Q: A tyrosine sits between two arginines on a helix of the target, an N-acetyltransferase domain-containing protein from Gammaproteobacteria. The binder is a 92-residue minibinder.

Target sequence: MVNENIVIRLAQDVDIPEVKQLLERYHAKNLAGEPRANGFVTTDMTEQQLSELSSAESGVVIAVDRSCDKVIGLLLGGSWEFLSPWPMFKYMASILNEYRYQGKKLDAASSYQYGPICVAEEYRGQGVGELLLEYQRKVFAPRYPVIVTFVNVLNPRSYAFHTRNQFEDVGFFNFNGNKYHMMALPTS

Starting binder: SEEEANEKAKKQFKDYIAFAKGFMAAIEELNDLDHLELFKEVIEEEIELLKEYVKKFNEKYELTEENKELLKEAKKLFKEAFELVEKKIAEN

A model of the two together, with the target as the first chain:
Amino acid sequence: MVNENIVIRLAQDVDIPEVKQLLERYHAKNLAGEPRANGFVTTDMTEQQLSELSSAESGVVIAVDRSCDKVIGLLLGGSWEFLSPWPMFKYMASILNEYRYQGKKLDAASSYQYGPICVAEEYRGQGVGELLLEYQRKVFAPRYPVIVTFVNVLNPRSYAFHTRNQFEDVGFFNFNGNKYHMMALPTS
Amino acid sequence: SEEEANEKAKKQFKDYIAFAKGFMAAIEELNDLDHLELFKEVIEEEIELLKEYVKKFNEKYELTEENKELLKEAKKLFKEAFELVEKKIAEN
């Protein structure tokens, strides 16, 4: 059941400060060593970088509660080229061809990087994450047939969410001392 | 229709099977008690979700024999995942 007050749309420049604030709220660096955190964000983007992702790639999808005009959810997505300044995404792009999805090698030309996805705690369990995913799929489907993401092996709630939403675990990779599931989904 | 519902259920049960296998692989590499307790918590939650799905499905439709076997496999793997996490907690 989806709350009638929740609207899914692309972010505009006016929304970017709230998007940044929500990302910071759930960023791993700000969760103060809690091993039981219900998911964490590892990507660090400035407001300008978020604005560029939004304007250049339509890569910032938001959920807004119209009753209070708050951004209560977000889902980022971007091309491997846009994301190449971040060492994690540069590395992921370099190893994609070691993995198969539906009988084909992954590659940067036919996929994009999904994530992070964040939903404010008080709005969880209402299907917001699923709506964000479906909206992003529509936005990216003309450009890329495959979605690729990663989930830290220490984050079982994120793994459960992505598995329930039909992402396939295509294998593991290591980066900067952490182990991750690489996961894939068809964009349409 | 009952056929459409069973096709959806088949996909769901295959996802639960894959999920349980991925979880066991991750648990085998865990040594930290707090992470092990979190995995146990998530396994328990997913078991309840599966039970509710099956209960709701059976209120309207009957599972195919293929889907009954997939469900049996999913239940078995979740039990194995739970036993593995419990074992590792006890070893801590």
């Amino acid at each position: 059941m989806v709350n009638e007050n929740i609207v899914i749309r692309l972010a505009q420049d006016v929304d970017i400060p709230e998007v940044k604030q929500l990302l910071e709220r759930y960023h791993a660096k700000n969760l103060a060593g809690e091993p039981r955190a219900n998911g964490f964000v590892t990507t660090d983007m400035t407001e300008q970088q978020l604005s560029e992702l939004s304007s250049a790639e339509s890569g910032v999808v938001i959920a807004v509660d119209r009753s209070c005009d708050k951004v209560i959810g977000l889902l980022l997505g971007g091309s491997w080229e846009f994301l190449s300044p971040w060492p994690m995404f540069k590395y992921m792009a370099s190893i994609l061809n070691e993995y198969r999805y539906q009988g084909k090698k992954l590659d940067a030309a036919s996929s994009y990087q999904y994530g992070p996805i964040c939903v404010a705690e008080e709005y969880r369990g209402q299907g917001v994450g699923e709506l964000l995913l479906e909206y992003q799929r529509k936005v990216f489907a003309p450009r890329y047939p495959v979605i690729v993401t990663f989930v830290n092996v220490l984050n079982p709630r994120s793994y459960a969410f992505h598995t329930r939403n039909q992402f396939e675990d295509v294998g593991f990779f290591n980066f900067n001392g952490n182990k991750y599931h690489m996961m894939a989904l068809p964009t349409s | 229709s009952e056929e459409e519902a069973n096709e959806k259920a088949k996909k769901q049960f295959k996802d639960y099977i894959a999920f349980a296998k991925g979880f066991m692989a991750a648990i085998e590499e865990l040594n930290d008690l707090d992470h092990l307790e979190l995995f146990k918590e998530v396994i328990e939650e997913e078991i309840e979700l599966l039970k509710e799905y099956v209960k709701k499905f059976n209120e309207k439709y009957e599972l195919t024999e293929e889907n009954k076997e997939l469900l049996k496999e999913a239940k078995k793997l979740f039990k194995e995942a739970f036993e593995l996490v419990e074992k590792k907690i006890a070893e801590n």

How do they meet?

A: Binder helix 1 lays F19 and F23 against that tyrosine, Y159. Helix 2 covers target L154 and P156, and its glutamates pair with target R36, R157 and R164. All structures and binding effects here are computed estimates, untested by experiment. Each step alters the template, the best design so far.

Q: A quick check on the swap E29S: gain, loss or wash?

A: A predicted loss. Binder E29, on helix 1, forms a salt bridge with target K179. Serine is short and uncharged, so losing that pairing may be the cause, but the variant has no reliable modeled position.

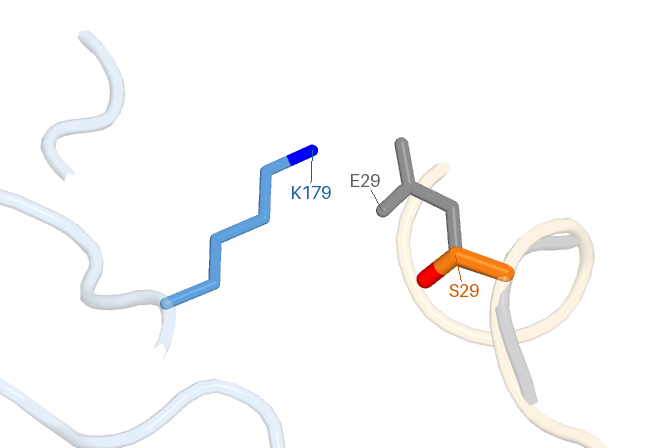
E29S is overlaid on the earlier pose, with the old side chain gray, the new one orange and target K179 blue. These views use one predicted model apiece and draw its polar contacts as dashes; the text counts only contacts that most of the models share.

Q: Is binding preserved with A26I?

A: Preserved and greatly improved, by prediction, so this becomes the template. On helix 1, alanine grazes target V153, while isoleucine grazes both V153 and H181. Elsewhere, binder Q12 gains a hydrogen bond to target Q166 as binder D15 loses one, and binder L49 meets target R164. The E29 bridge to target K179 disappears, so it seems dispensable here. The bulkier side chain may help by reseating the binder.

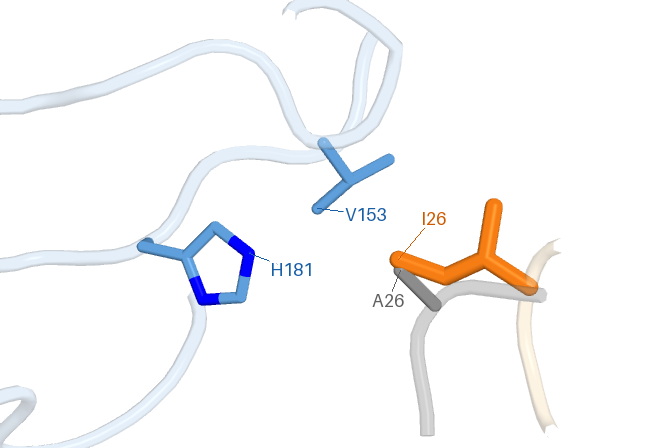
A26I is shown with target V153 and H181.

Q: For E46D, which way does binding move, if at all?

A: Sharply downward in the model. Binder E46, on helix 2, rests on target A160 and forms a salt bridge with R164, whereas the variant cannot be placed with confidence. Aspartate keeps the charge but is one carbon shorter, suggesting that reach matters.

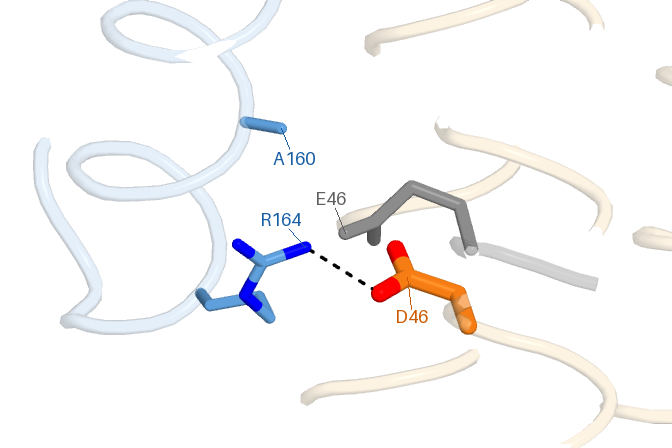
E46D is shown with target A160 and R164.

Q: Is E41K likely to gain or lose affinity?

A: It is predicted to lose a great deal. Binder E41, on helix 2, pairs with target R157. Lysine would put a positive charge beside that arginine, and repulsion may be why no dependable pose emerges.

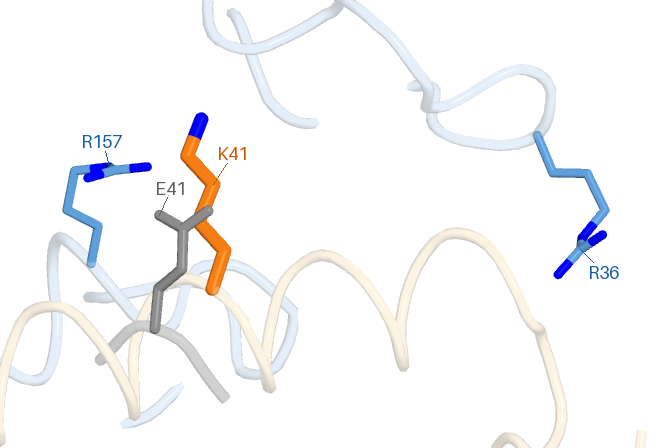
E41K is shown with target R36 and R157.

Q: Does G22T reduce binding?

A: No, predicted binding increases, and the swap joins A26I in the template. The glycine on helix 1 has no steady contact, while threonine brushes target Y159, D169, F172 and H181. Filling that space plausibly outweighs binder F39 losing its contact with target L154.

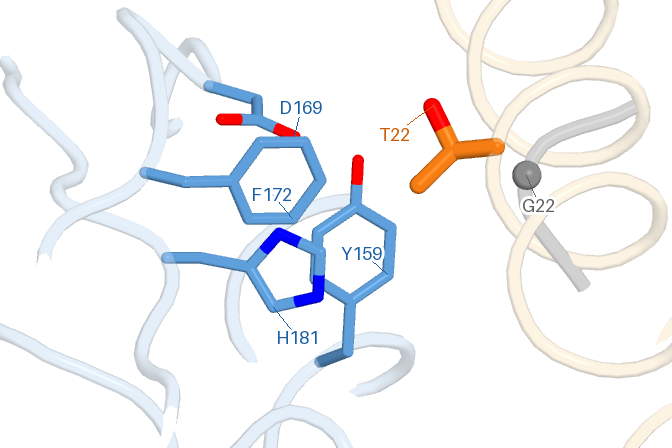
G22T is shown with target Y159, D169, F172 and H181.

Q: Is I26L a gain, a loss or a wash?

A: A predicted wash, so I26 stays. Both side chains lie against target V153 in this template, suggesting that either hydrophobic shape fits. Binder E41 loses a salt bridge to target R36 at no evident cost.

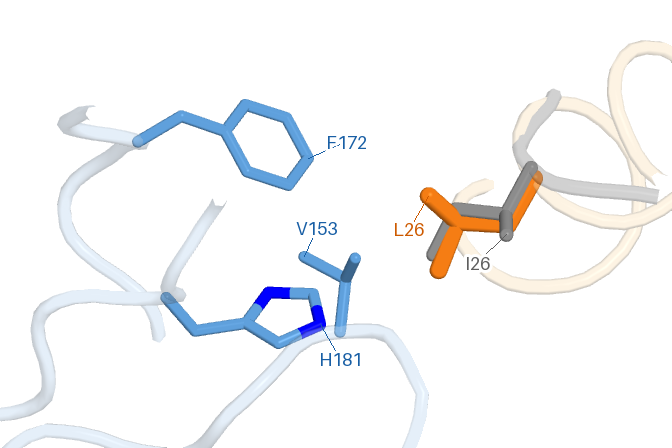
I26L is shown with target V153, F172 and H181.

Q: Does A20P preserve binding?

A: Essentially yes, in the model, and the template keeps A20. Neither residue has a steady target contact. Proline usually disrupts helices, though, so this tolerance within helix 1 deserves caution.

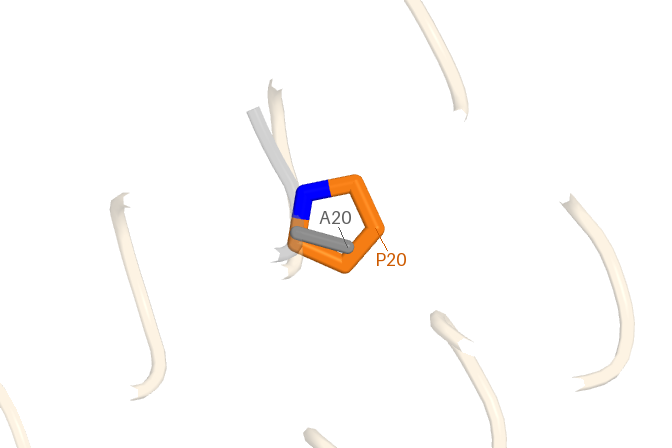
A20P is shown with no target residue close enough to draw.

Q: On the current template, what direction does E46D take?

A: Steeply downward again, by prediction. Glutamate's contacts with target A160 and R164 give way to an uncertain pose. Adding T22 to the binder apparently does not compensate for the shorter acid.

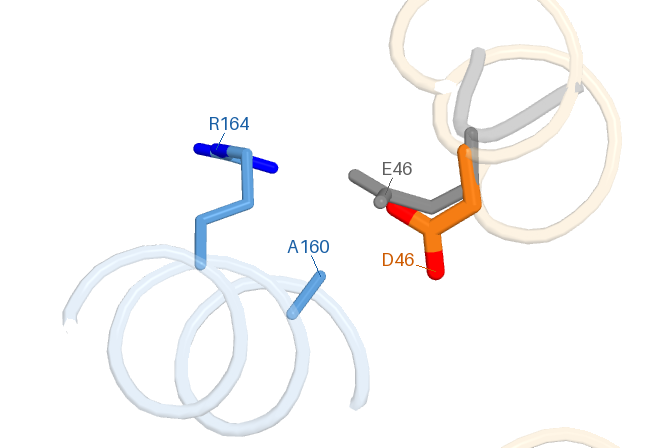
E46D is overlaid on the earlier pose beside target A160 and R164.

Q: Should F19I gain or lose affinity?

A: It is expected to gain, and it enters the template. On helix 1, phenylalanine contacts target Y159, A160 and T163, while isoleucine keeps the latter two. Binder D15 now meets target T163 and hydrogen bonds to Q166, and binder Y16 replaces L49 against target R164. The smaller side chain may let this stretch of helix settle closer.

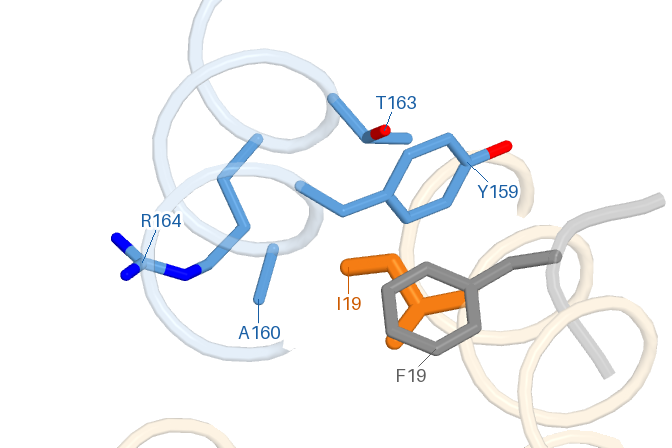
F19I is shown with target Y159, A160, T163 and R164.

Q: Does K11G weaken binding?

A: Yes, the predicted drop is large. Binder K11 only grazes target Q166, which hardly explains why the variant lacks a reliable pose. Glycine's flexibility may destabilize helix 1.

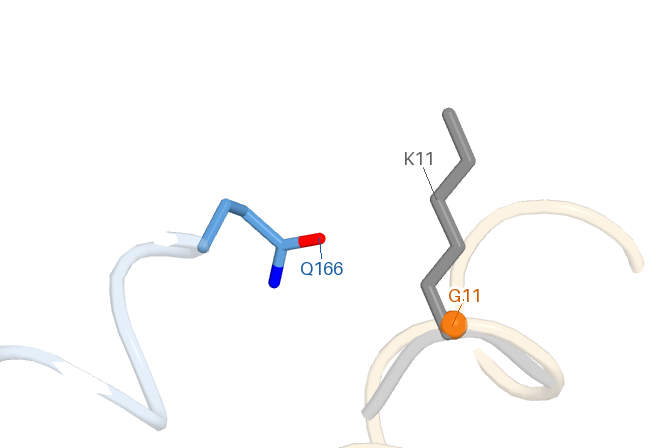
K11G is overlaid on the earlier pose beside target Q166.

Q: Gain, loss or wash for H35V?

A: A computed wash, so H35 remains. On helix 2, histidine and valine both rest against target L154, suggesting that this contact needs no ring.

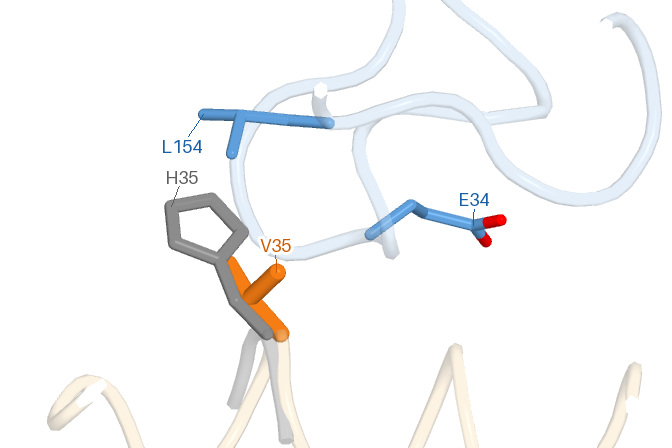
H35V is shown with target E34 and L154.

Q: Is binding maintained with E46G?

A: No, it is predicted to fall. Glycine gives up the packing against target A160 and R164, along with the R164 salt bridge. Binder I19 picks up target Y159, and binder I26 picks up target V153. Those contacts may soften the loss, but they do not establish why glycine costs less than aspartate does on earlier templates.

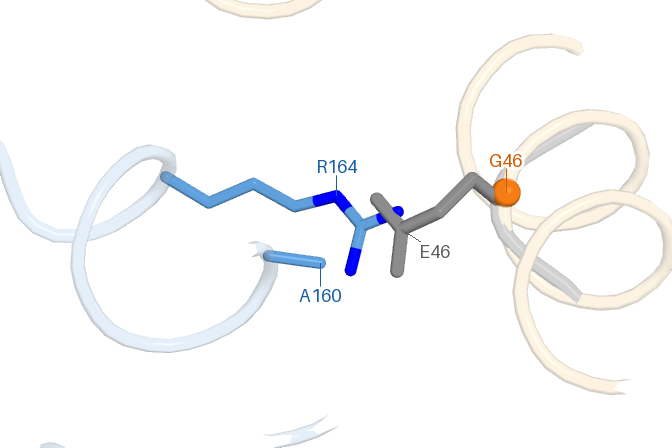
E46G is shown with target A160 and R164.

Q: Does E46Q shift binding in either direction?

A: There is no clear predicted shift, and E46 stays. Glutamine still lies against target A160 and replaces the salt bridge to R164 with a hydrogen bond. Taken with aspartate and glycine, this suggests that length and a polar tip matter more than charge.

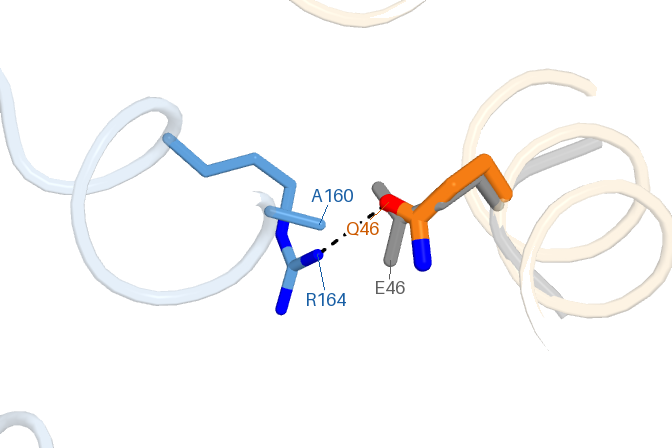
E46Q is shown with target A160 and R164.

Q: Would H35E be likely to gain or lose affinity?

A: Likely neither, as modeled affinity holds, and the template is unchanged. Glutamate contacts target L154 as histidine does, perhaps through the nonpolar stem of its side chain.

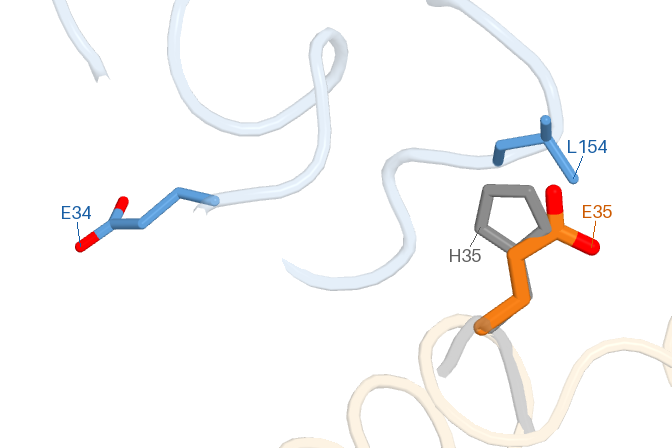
H35E is shown with target E34 and L154.

Q: Does D32E reduce binding?

A: No, predicted binding holds, and D32 stays. Neither acid makes a lasting target contact from this binder loop, so the extra length seems to have nothing to engage.

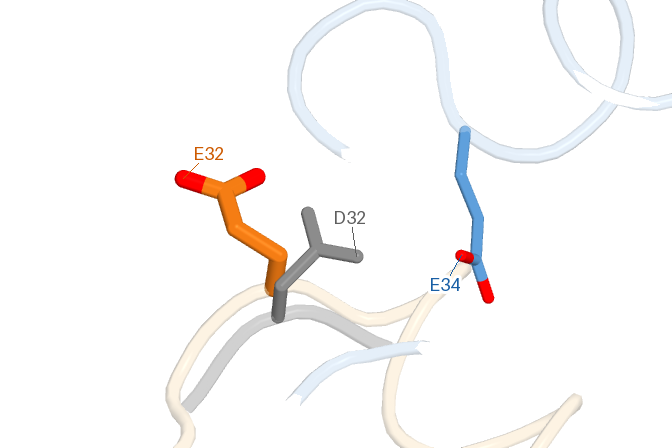
D32E is shown with target E34.

Q: And H35I: gain, loss or wash?

A: A wash in the predictions, so it is not carried forward. Isoleucine keeps histidine's contact with target L154, and binder L38 adds one with target A37 without a clear benefit.

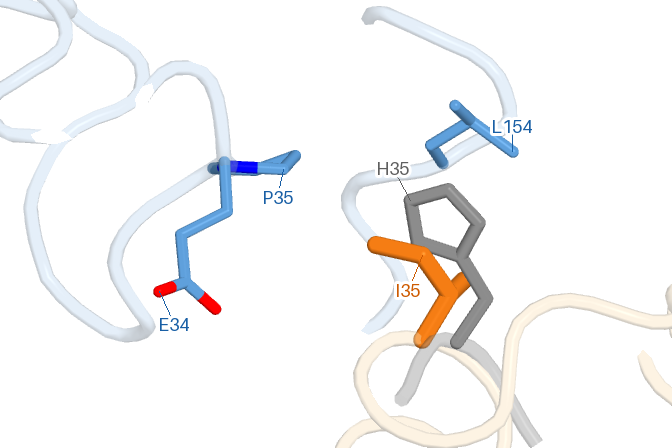
H35I is shown with target E34, P35 and L154.

Q: Which design comes out best overall?

A: The one carrying F19I/G22T/A26I. It is predicted to bind far better than the start, and its interface is modeled with confidence.

Its sequence: SEEEANEKAKKQFKDYIAIAKTFMAIIEELNDLDHLELFKEVIEEEIELLKEYVKKFNEKYELTEENKELLKEAKKLFKEAFELVEKKIAEN

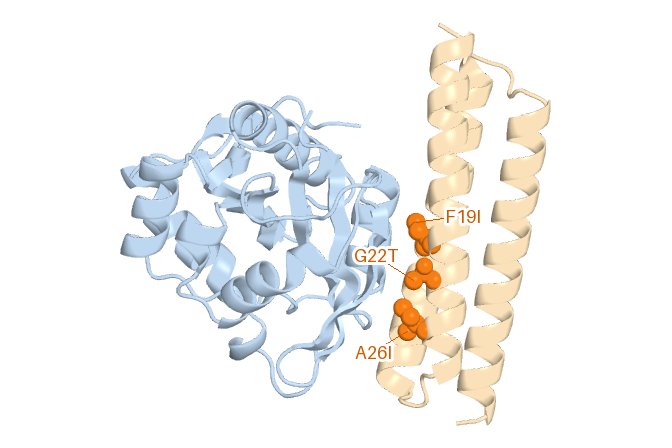
The whole complex shows the target in pale blue and the binder in pale orange, with the F19I/G22T/A26I side chains as orange spheres.

Q: What does this target want from a binder?

A: The predictions favor hydrophobic cover for the target helix running from P156 to R164, with polar partners for its arginines. On binder helix 1, that means a compact isoleucine at 19 against target A160 and T163, and aromatic F23 against target P156 and Y159. Threonine beats glycine at 22, packing against target Y159 and hydrogen bonding to it in the final model. Position 26 suits isoleucine or leucine near target V153. Binder Q12, D15 and Y16 line the edge at target T163, R164 and Q166.

On helix 2, binder L38, F39 and V42 surround target P156, while binder E41 and E45 pair with target R157, though of these only E41 is tested by a swap. Binder position 46 favors glutamate or glutamine, long enough to reach target R164, while 35 accepts varied side chains against target L154.

The predictions argue against shortening binder residue 46, placing a positive charge at 41 or putting glycine at 11, and, at least in the starting design, against serine at 29.